The nanobody covers a surface of the archaeal copper resistance protein NlpE that combines aromatic side chains, a hydrophobic stretch of beta sheet and several acidic residues. All structures and binding effects here are predictions, not measurements, and may be mistaken.

Target sequence: MMGNSSEGIEGKWMMTDANIINEDGSVNQEASDYYGVSVEGASWMEFSPDGTFQSGDSGGIDTTLGDTTWEVSGDTLTLTSDSESMVYKFGVSGNTLTLETEVYWGNTVQIVLHRV

Starting nanobody: DVQLVESGGGSVQAGGSLRLSCAASGKSSSIYNVGWFRQAPGKEREGVAAGRTDGGRFYYADSVKGRFTVSLDNAENTVYLQMNSLKPEDTALYYCAAAKMKLPYVPSPSSFAYWGQGTQVTVSS

Modelled complex:
Amino acid sequence: MMGNSSEGIEGKWMMTDANIINEDGSVNQEASDYYGVSVEGASWMEFSPDGTFQSGDSGGIDTTLGDTTWEVSGDTLTLTSDSESMVYKFGVSGNTLTLETEVYWGNTVQIVLHRV
Amino acid sequence: DVQLVESGGGSVQAGGSLRLSCAASGKSSSIYNVGWFRQAPGKEREGVAAGRTDGGRFYYADSVKGRFTVSLDNAENTVYLQMNSLKPEDTALYYCAAAKMKLPYVPSPSSFAYWGQGTQVTVSS
């Protein structure tokens, strides 16, 4: 059955929040502060229909990132360049994109983005 | 693109110290995250320390907290790992690694694109 997300993720999104979250989805502010999790600048992500991924911020376009592609399967978003990948659980609700991923030492990071 | 070369490994008795170096060359100014990792024989590779190149905080595995310290020398494009009070369980092949993607957090090991060849650290009792 087709998920509700692959065509919904296409487009450009501005990061508005980033936090360490608890198992219940609430913000863990202490952990967020300790691990320095926050959004700086006008950080954005773009998911093109042809499978191309790009990103940047208010300081300029990120021209140092090599060819990067995106792919969704169910609620999983995978970003792939050369020899590395980033895997997120994602959700799209209207103009809000949420990405979640596990990071060092048992923590989960949530990034919230808004469609531009 | 980016090349990483570790050095400074060697053999030392328990209680001793070593300083590892990781020299970056090529497009090293595009590196936003760095980390130190290690792999002992028969074990999975594990993170030792990780942080940002922009002067942010470094985070450490519990097993090395208080004994290991990362520092940066941006003028030399070099990352150091100072290892004090070494124990036999610190014996491993140590890697430095880097990632370009600008993220609001330090990524997990699977997201690091650039890896050095490793430098051996052997701690005898």

At the start, the binder's CDR3 loop reaches target E84, M86, Y88 and Y104, while CDR2 meets target Y34 and Y35. Numbering is sequential along each chain, and residues belong to the binder unless marked as the target's. Each trial mutates the reference, the best design so far.

## Trial 1: V106H, A113V

What happens with V106H and A113V in CDR3?

Prediction: Computed binding goes down, and the starting design stays. V106 rests against target Y104, and A113 against target E84. The variant cannot be placed reliably, so the cause is unclear.

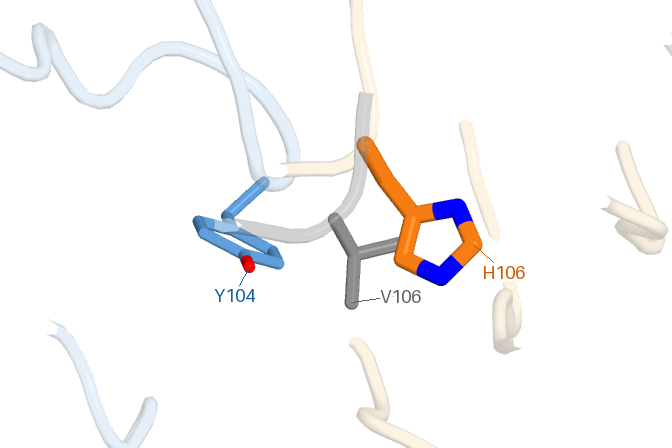
V106H beside target Y104, with the old side chain gray, the new one orange and the target blue. In every panel, a dashed line is a polar contact in that particular model; a bond that most other predictions lack is treated as absent in the text.

## Trial 2: K100R, P109F

How do K100R and P109F in CDR3 fare?

Prediction: They come out ahead, and both enter the reference. K100 only grazes target T64, whereas R100 forms salt bridges with target D82 and E84 and a backbone hydrogen bond to the latter. F109 keeps proline's contact with target Y104 and adds target W105. Either charge pairing or aromatic packing could explain the gain.

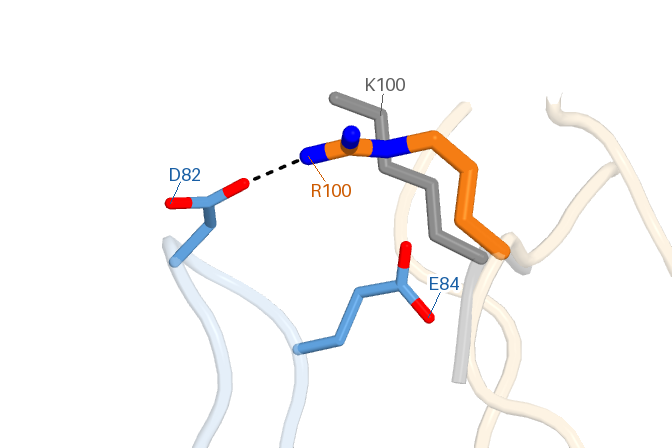
K100R near target D82 and E84, with the old binder laid onto the new pose.

## Trial 3: P104I, Y105H

What about the CDR3 neighbours P104I and Y105H?

Prediction: Predicted affinity is lower, and neither is kept. Residue 104 shifts from target M15 to target I111. Y105 hydrogen-bonds to target Y88 and lies against target V109 and I111, but H105 here only skims target G36, S38 and E40. Losing that anchorage probably matters.

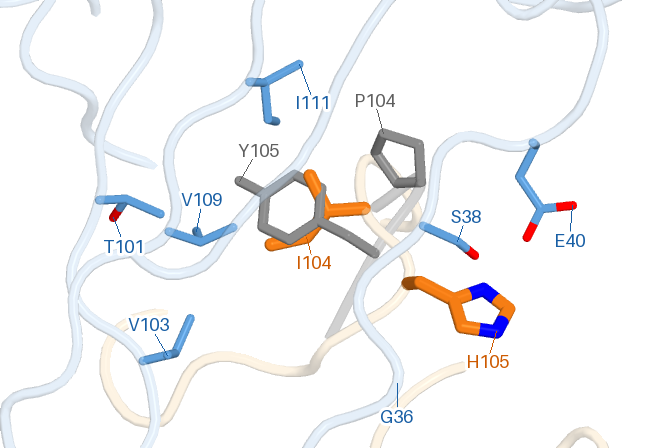
P104I and Y105H among target G36, S38, E40, V109 and I111.

## Trial 4: G51L, R100M, S108T

What does G51L in CDR2 do alongside R100M and S108T in CDR3?

Prediction: The variant is far less likely to bind, by the model, and is dropped. In the reference, G51 brushes target Y104, R100 pairs with target D82 and E84, and S108 hydrogen-bonds to the backbone of target E102. No dependable complex emerges, though methionine's lack of charge is one plausible cost.

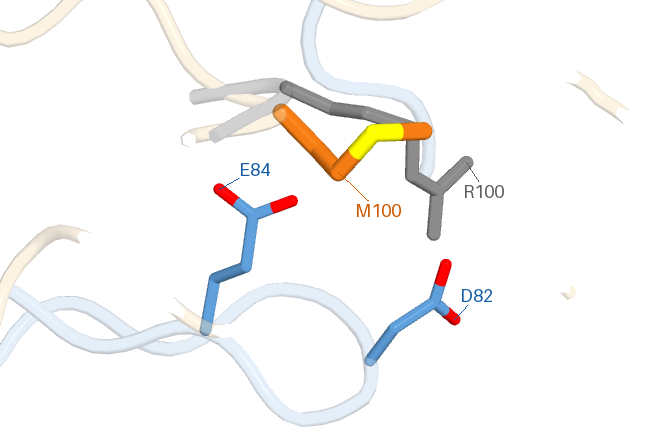
R100M near target D82 and E84, with the variant laid onto the earlier pose.

## Trial 5: K102R, F109R

How does CDR3 take two arginines, K102R and F109R?

Prediction: The predicted effect is negative, so the reference stands. R102 preserves lysine's salt bridge with target D62. R109 finds no lasting partner, whereas F109 lies against target Y104 and W105, which suggests the lost ring is the problem.

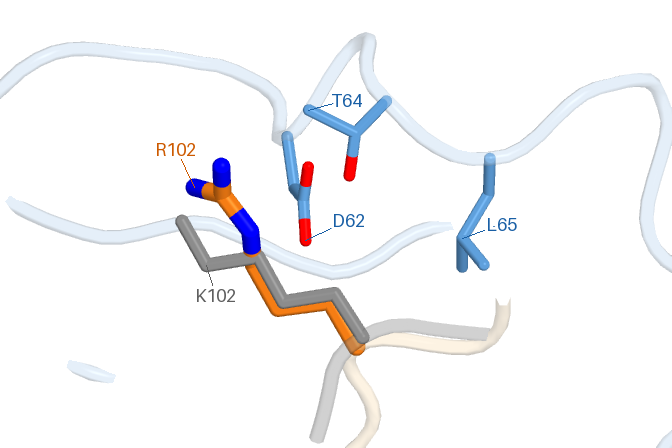
K102R beside target D62, T64 and L65.

## Trial 6: Y59F, S110G

What follows from Y59F in CDR2 and S110G in CDR3?

Prediction: Computed binding is about the same, and the reference stays. F59 retains contact with target Y34, Y35 and W105 but loses tyrosine's hydrogen bond to the backbone of target Y35. Residue 110 has little contact either way. R100 also loses its salt bridge with target E84, so neither bond appears essential.

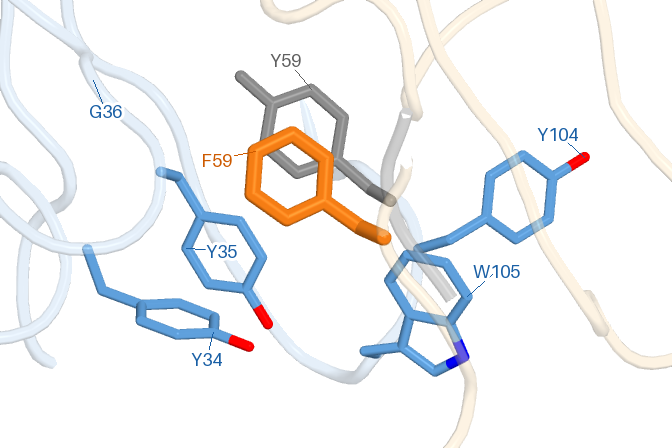
Y59F among target Y34, Y35, Y104 and W105.

## Trial 7: R57L, S111N

Where do R57L in CDR2 and S111N in CDR3 leave the design?

Prediction: It comes out behind and is set aside. L57 loses arginine's hydrogen bond to the backbone of target Y34, and R100 its salt bridge with target E84. N111 replaces a glancing serine contact with a hydrogen bond to target S85's backbone and packing against target M86, apparently too little to compensate.

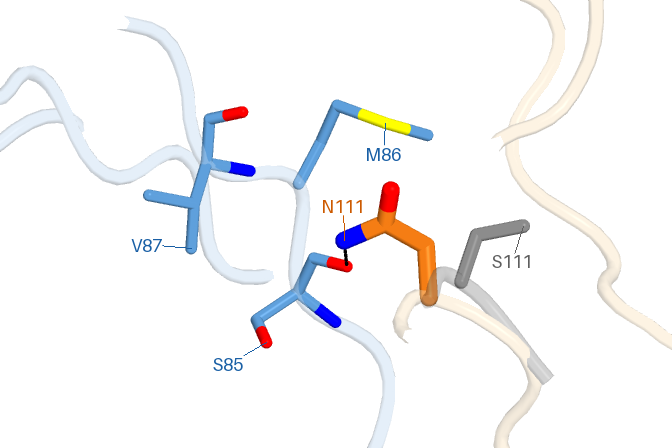
S111N beside target S85, M86 and V87.

## Trial 8: M101H, P107Y, S108I

What if CDR3 carries M101H, P107Y and S108I?

Prediction: Computed binding drops sharply, and all three are discarded. M101 nestles against target L65 and the stretch around target S81, P107 meets target Y104, and S108 meets target E102 and V103. Polarity at 101 or bulk at 107 and 108 may disrupt this fit, but the variant's placement is too uncertain to tell.

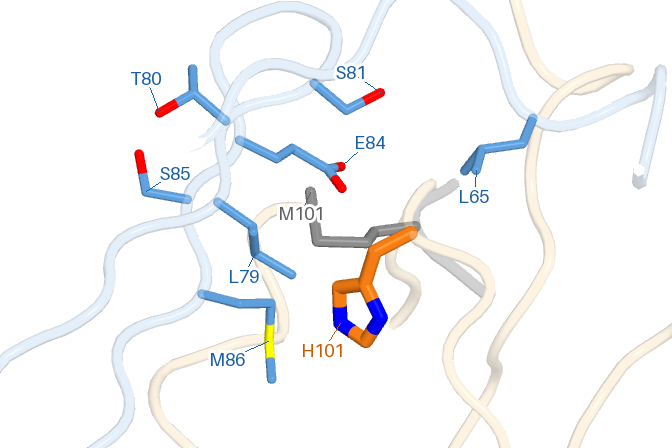
M101H among target L65, T80, S81, E84 and S85.

## Trial 9: K102R, S108I

How do K102R and S108I behave as a pair?

Prediction: Predicted affinity is lower, leaving the reference unchanged. The salt bridge from 102 to target D62 survives. I108 gives up serine's hydrogen bond to target E102 and most contact with target V103, while framework G47 loses its bond to target W105. The branched side chain may displace the loop.

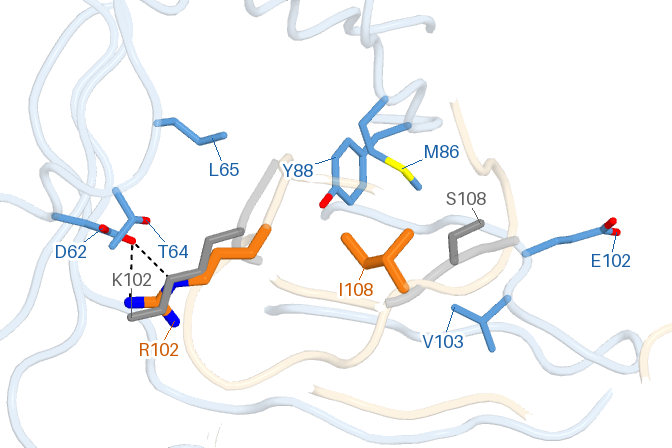
K102R and S108I with target D62, E102 and V103.

## Trial 10: A99F, Y105H, S108P

What comes of A99F, Y105H and S108P in CDR3?

Prediction: The design comes out far ahead and becomes the reference. F99 presses against target E84, which alanine hardly reaches. H105 keeps tyrosine's hydrogen bond to target Y88 and sits among target M86, V109 and I111. P108 trades serine's hydrogen bond for packing against target M86 and E102, perhaps stiffening the loop. No single mutation can be credited, and the contrast with trial 3 suggests that histidine's fit depends on its neighbours.

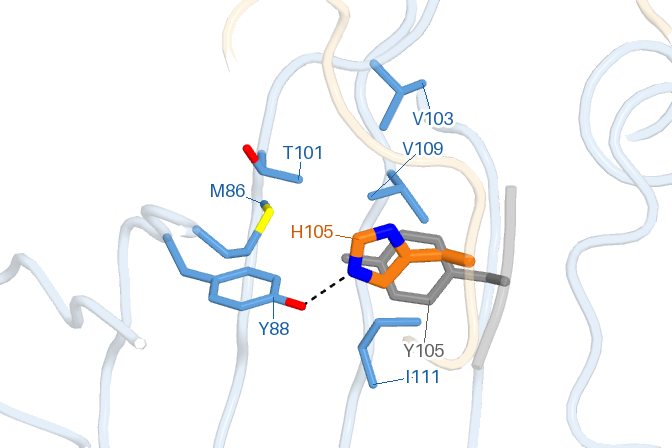
Y105H among target M86, Y88, V109 and I111.

## Trial 11: F99K, V106W

What is the effect of F99K and V106W in CDR3?

Prediction: The predicted effect is strongly negative, and neither stays. K99 replaces ring packing with a salt bridge to target E84. W106 keeps valine's contacts with target V103 and Y104 and hydrogen-bonds to the backbone of target Y35. However, R100, M101 and Y114 lose contacts around the acidic patch, suggesting the new bonds come at the expense of overall fit.

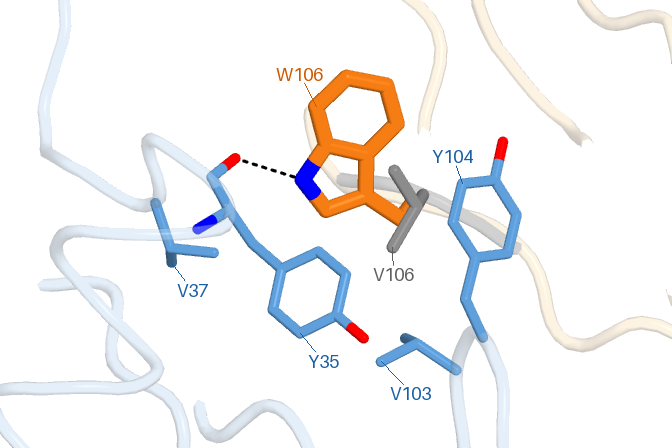
V106W among target Y35, V103 and Y104.

## Trial 12: P104M, P108Y

What happens when P104M and P108Y replace two CDR3 prolines?

Prediction: Predicted affinity is much lower, so both prolines remain. M104 holds target M15 but loses target M45. Residue 108 moves from target M86 and E102 to target V103, which V106 no longer contacts. The prolines may maintain the loop's shape.

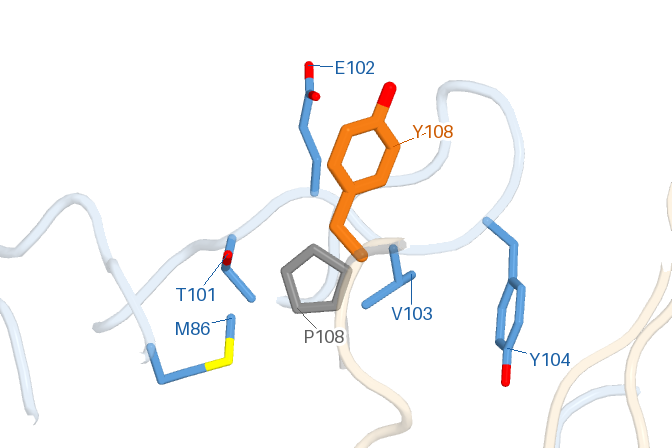
P108Y near target M86, E102 and V103.

## Trial 13: N33L, Y114W

How do N33L in CDR1 and Y114W in CDR3 perform?

Prediction: They come out far behind and are dropped. Residue 33 loses a faint contact with target Y104. W114 hydrogen-bonds to target E84, where tyrosine bonds to target D82. Y59 and P107 also lose their packing with target Y104, hinting at a wider shift.

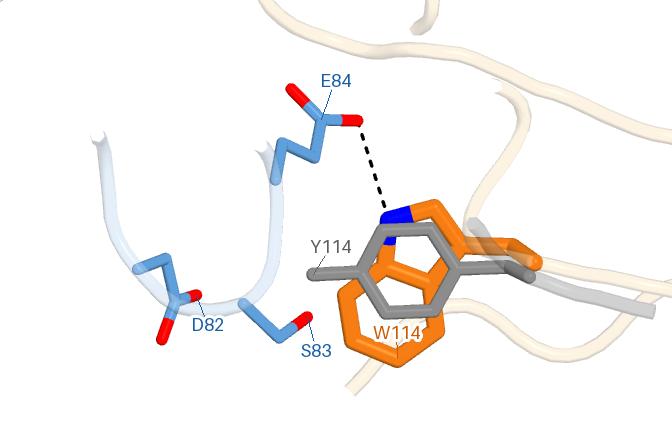
Y114W beside target D82, S83 and E84.

## Trial 14: G51V, Y114H

How do G51V in CDR2 and Y114H in CDR3 perform?

Prediction: Computed binding goes up, and both join the reference. H114 stays against target E84 and hydrogen-bonds to it instead of target D82. V51 has no stable target contact, but nearby R57 gains target G36, while Y60 and P107 gain backbone hydrogen bonds to target Y34 and Y104 respectively. Any benefit from valine is probably indirect.

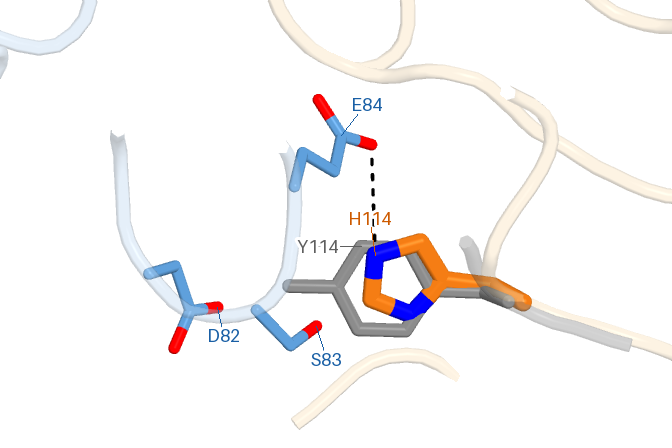
Y114H beside target D82, S83 and E84.

## Trial 15: F99Q, F109R

What do F99Q and F109R do in CDR3?

Prediction: By the model, the variant is much less likely to bind, and it is not kept. F99 covers target E84 and M86, and F109 covers target Y104 and W105. The polar replacements yield no trustworthy arrangement, consistent with one or both rings mattering.

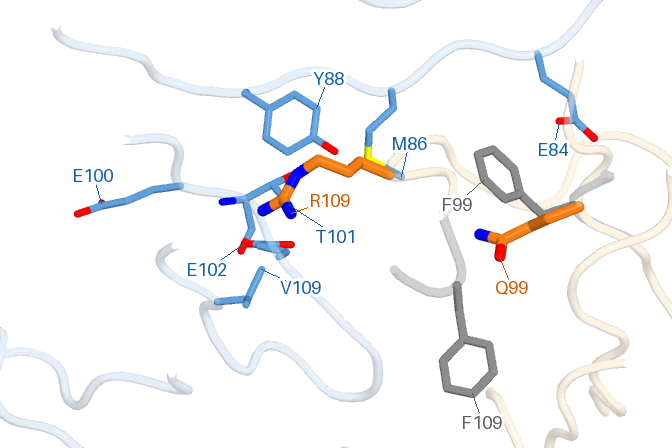
F99Q and F109R with target E84, M86 and E102, the variant laid onto the earlier pose.

## Trial 16: S30D, F58Y, L103G

What about one mutation in each CDR: S30D, F58Y and L103G?

Prediction: Computed binding falls steeply, and the reference holds. S30 and F58 only brush target L65 and Y34 respectively, while L103 leans on target M86. Glycine would remove that packing and may loosen CDR3, though no reliable structure confirms this.

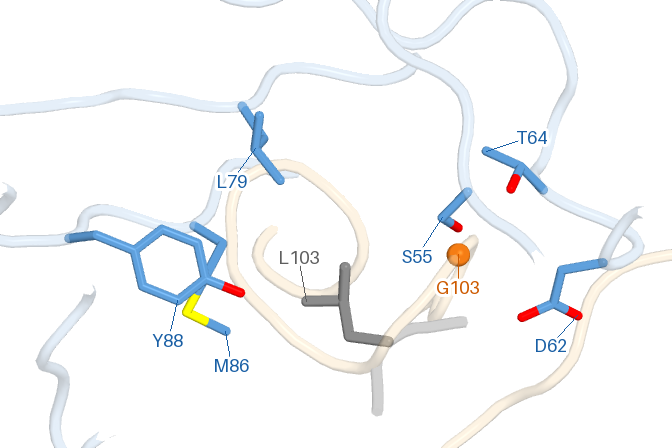
L103G near target L79, M86 and Y88, with the variant laid onto the earlier pose.

## Trial 17: N33S, P104S

What results from N33S in CDR1 and P104S in CDR3?

Prediction: Predicted affinity is far lower, and neither is retained. N33 scarcely reaches target Y104, whereas P104 fits against target M15, S43 and M45. The variant's position is uncertain, but a flexible, polar serine may suit those methionines poorly.

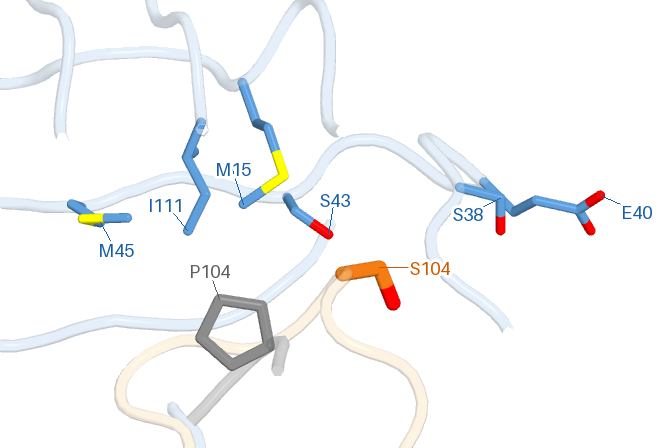
P104S among target M15, S43 and M45.

## What does this target want?

The best design overall comes from trial 14: DVQLVESGGGSVQAGGSLRLSCAASGKSSSIYNVGWFRQAPGKEREGVAAVRTDGGRFYYADSVKGRFTVSLDNAENTVYLQMNSLKPEDTALYYCAAFRMKLPHVPPFSSFAHWGQGTQVTVSS

It carries G51V, A99F, K100R, Y105H, S108P, P109F and Y114H. Its predicted affinity is far higher than the starting design's, and its interface is modelled with confidence.

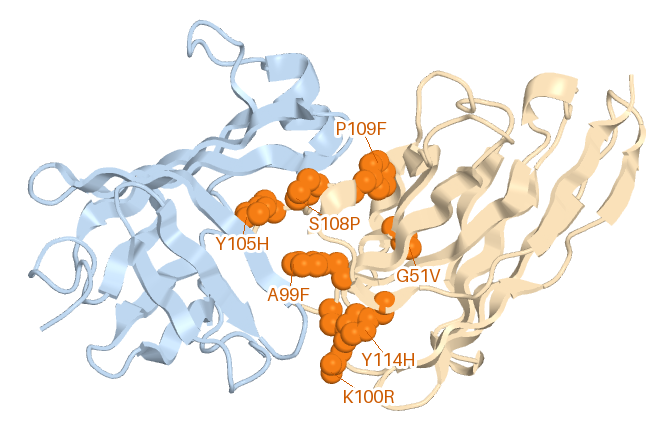
The final complex, with the target pale blue, the binder pale orange and side chains that differ from the start as orange spheres.

The predictions favor aromatic rings at 59 and 109 against target Y104 and W105, supported by a compact V106 and by R57 bonding to the target backbone. Around target E84, they favor F99 and M101 for packing, with R100 and H114 for hydrogen bonds. A positive side chain at 102 pairs with target D62. On the hydrophobic sheet, they favor L103, prolines at 104 and 108, and a ring at 105 that can hydrogen-bond to target Y88.

They disfavor combinations that put flexible polar residues at 99 or 109, put tryptophan at 106 or 114, strip the side chain from 103, or replace the CDR3 prolines. Because every trial combines mutations, these preferences are inferences. Throughout, an added hydrogen bond or salt bridge does not ensure better predicted binding when neighbouring contacts are lost.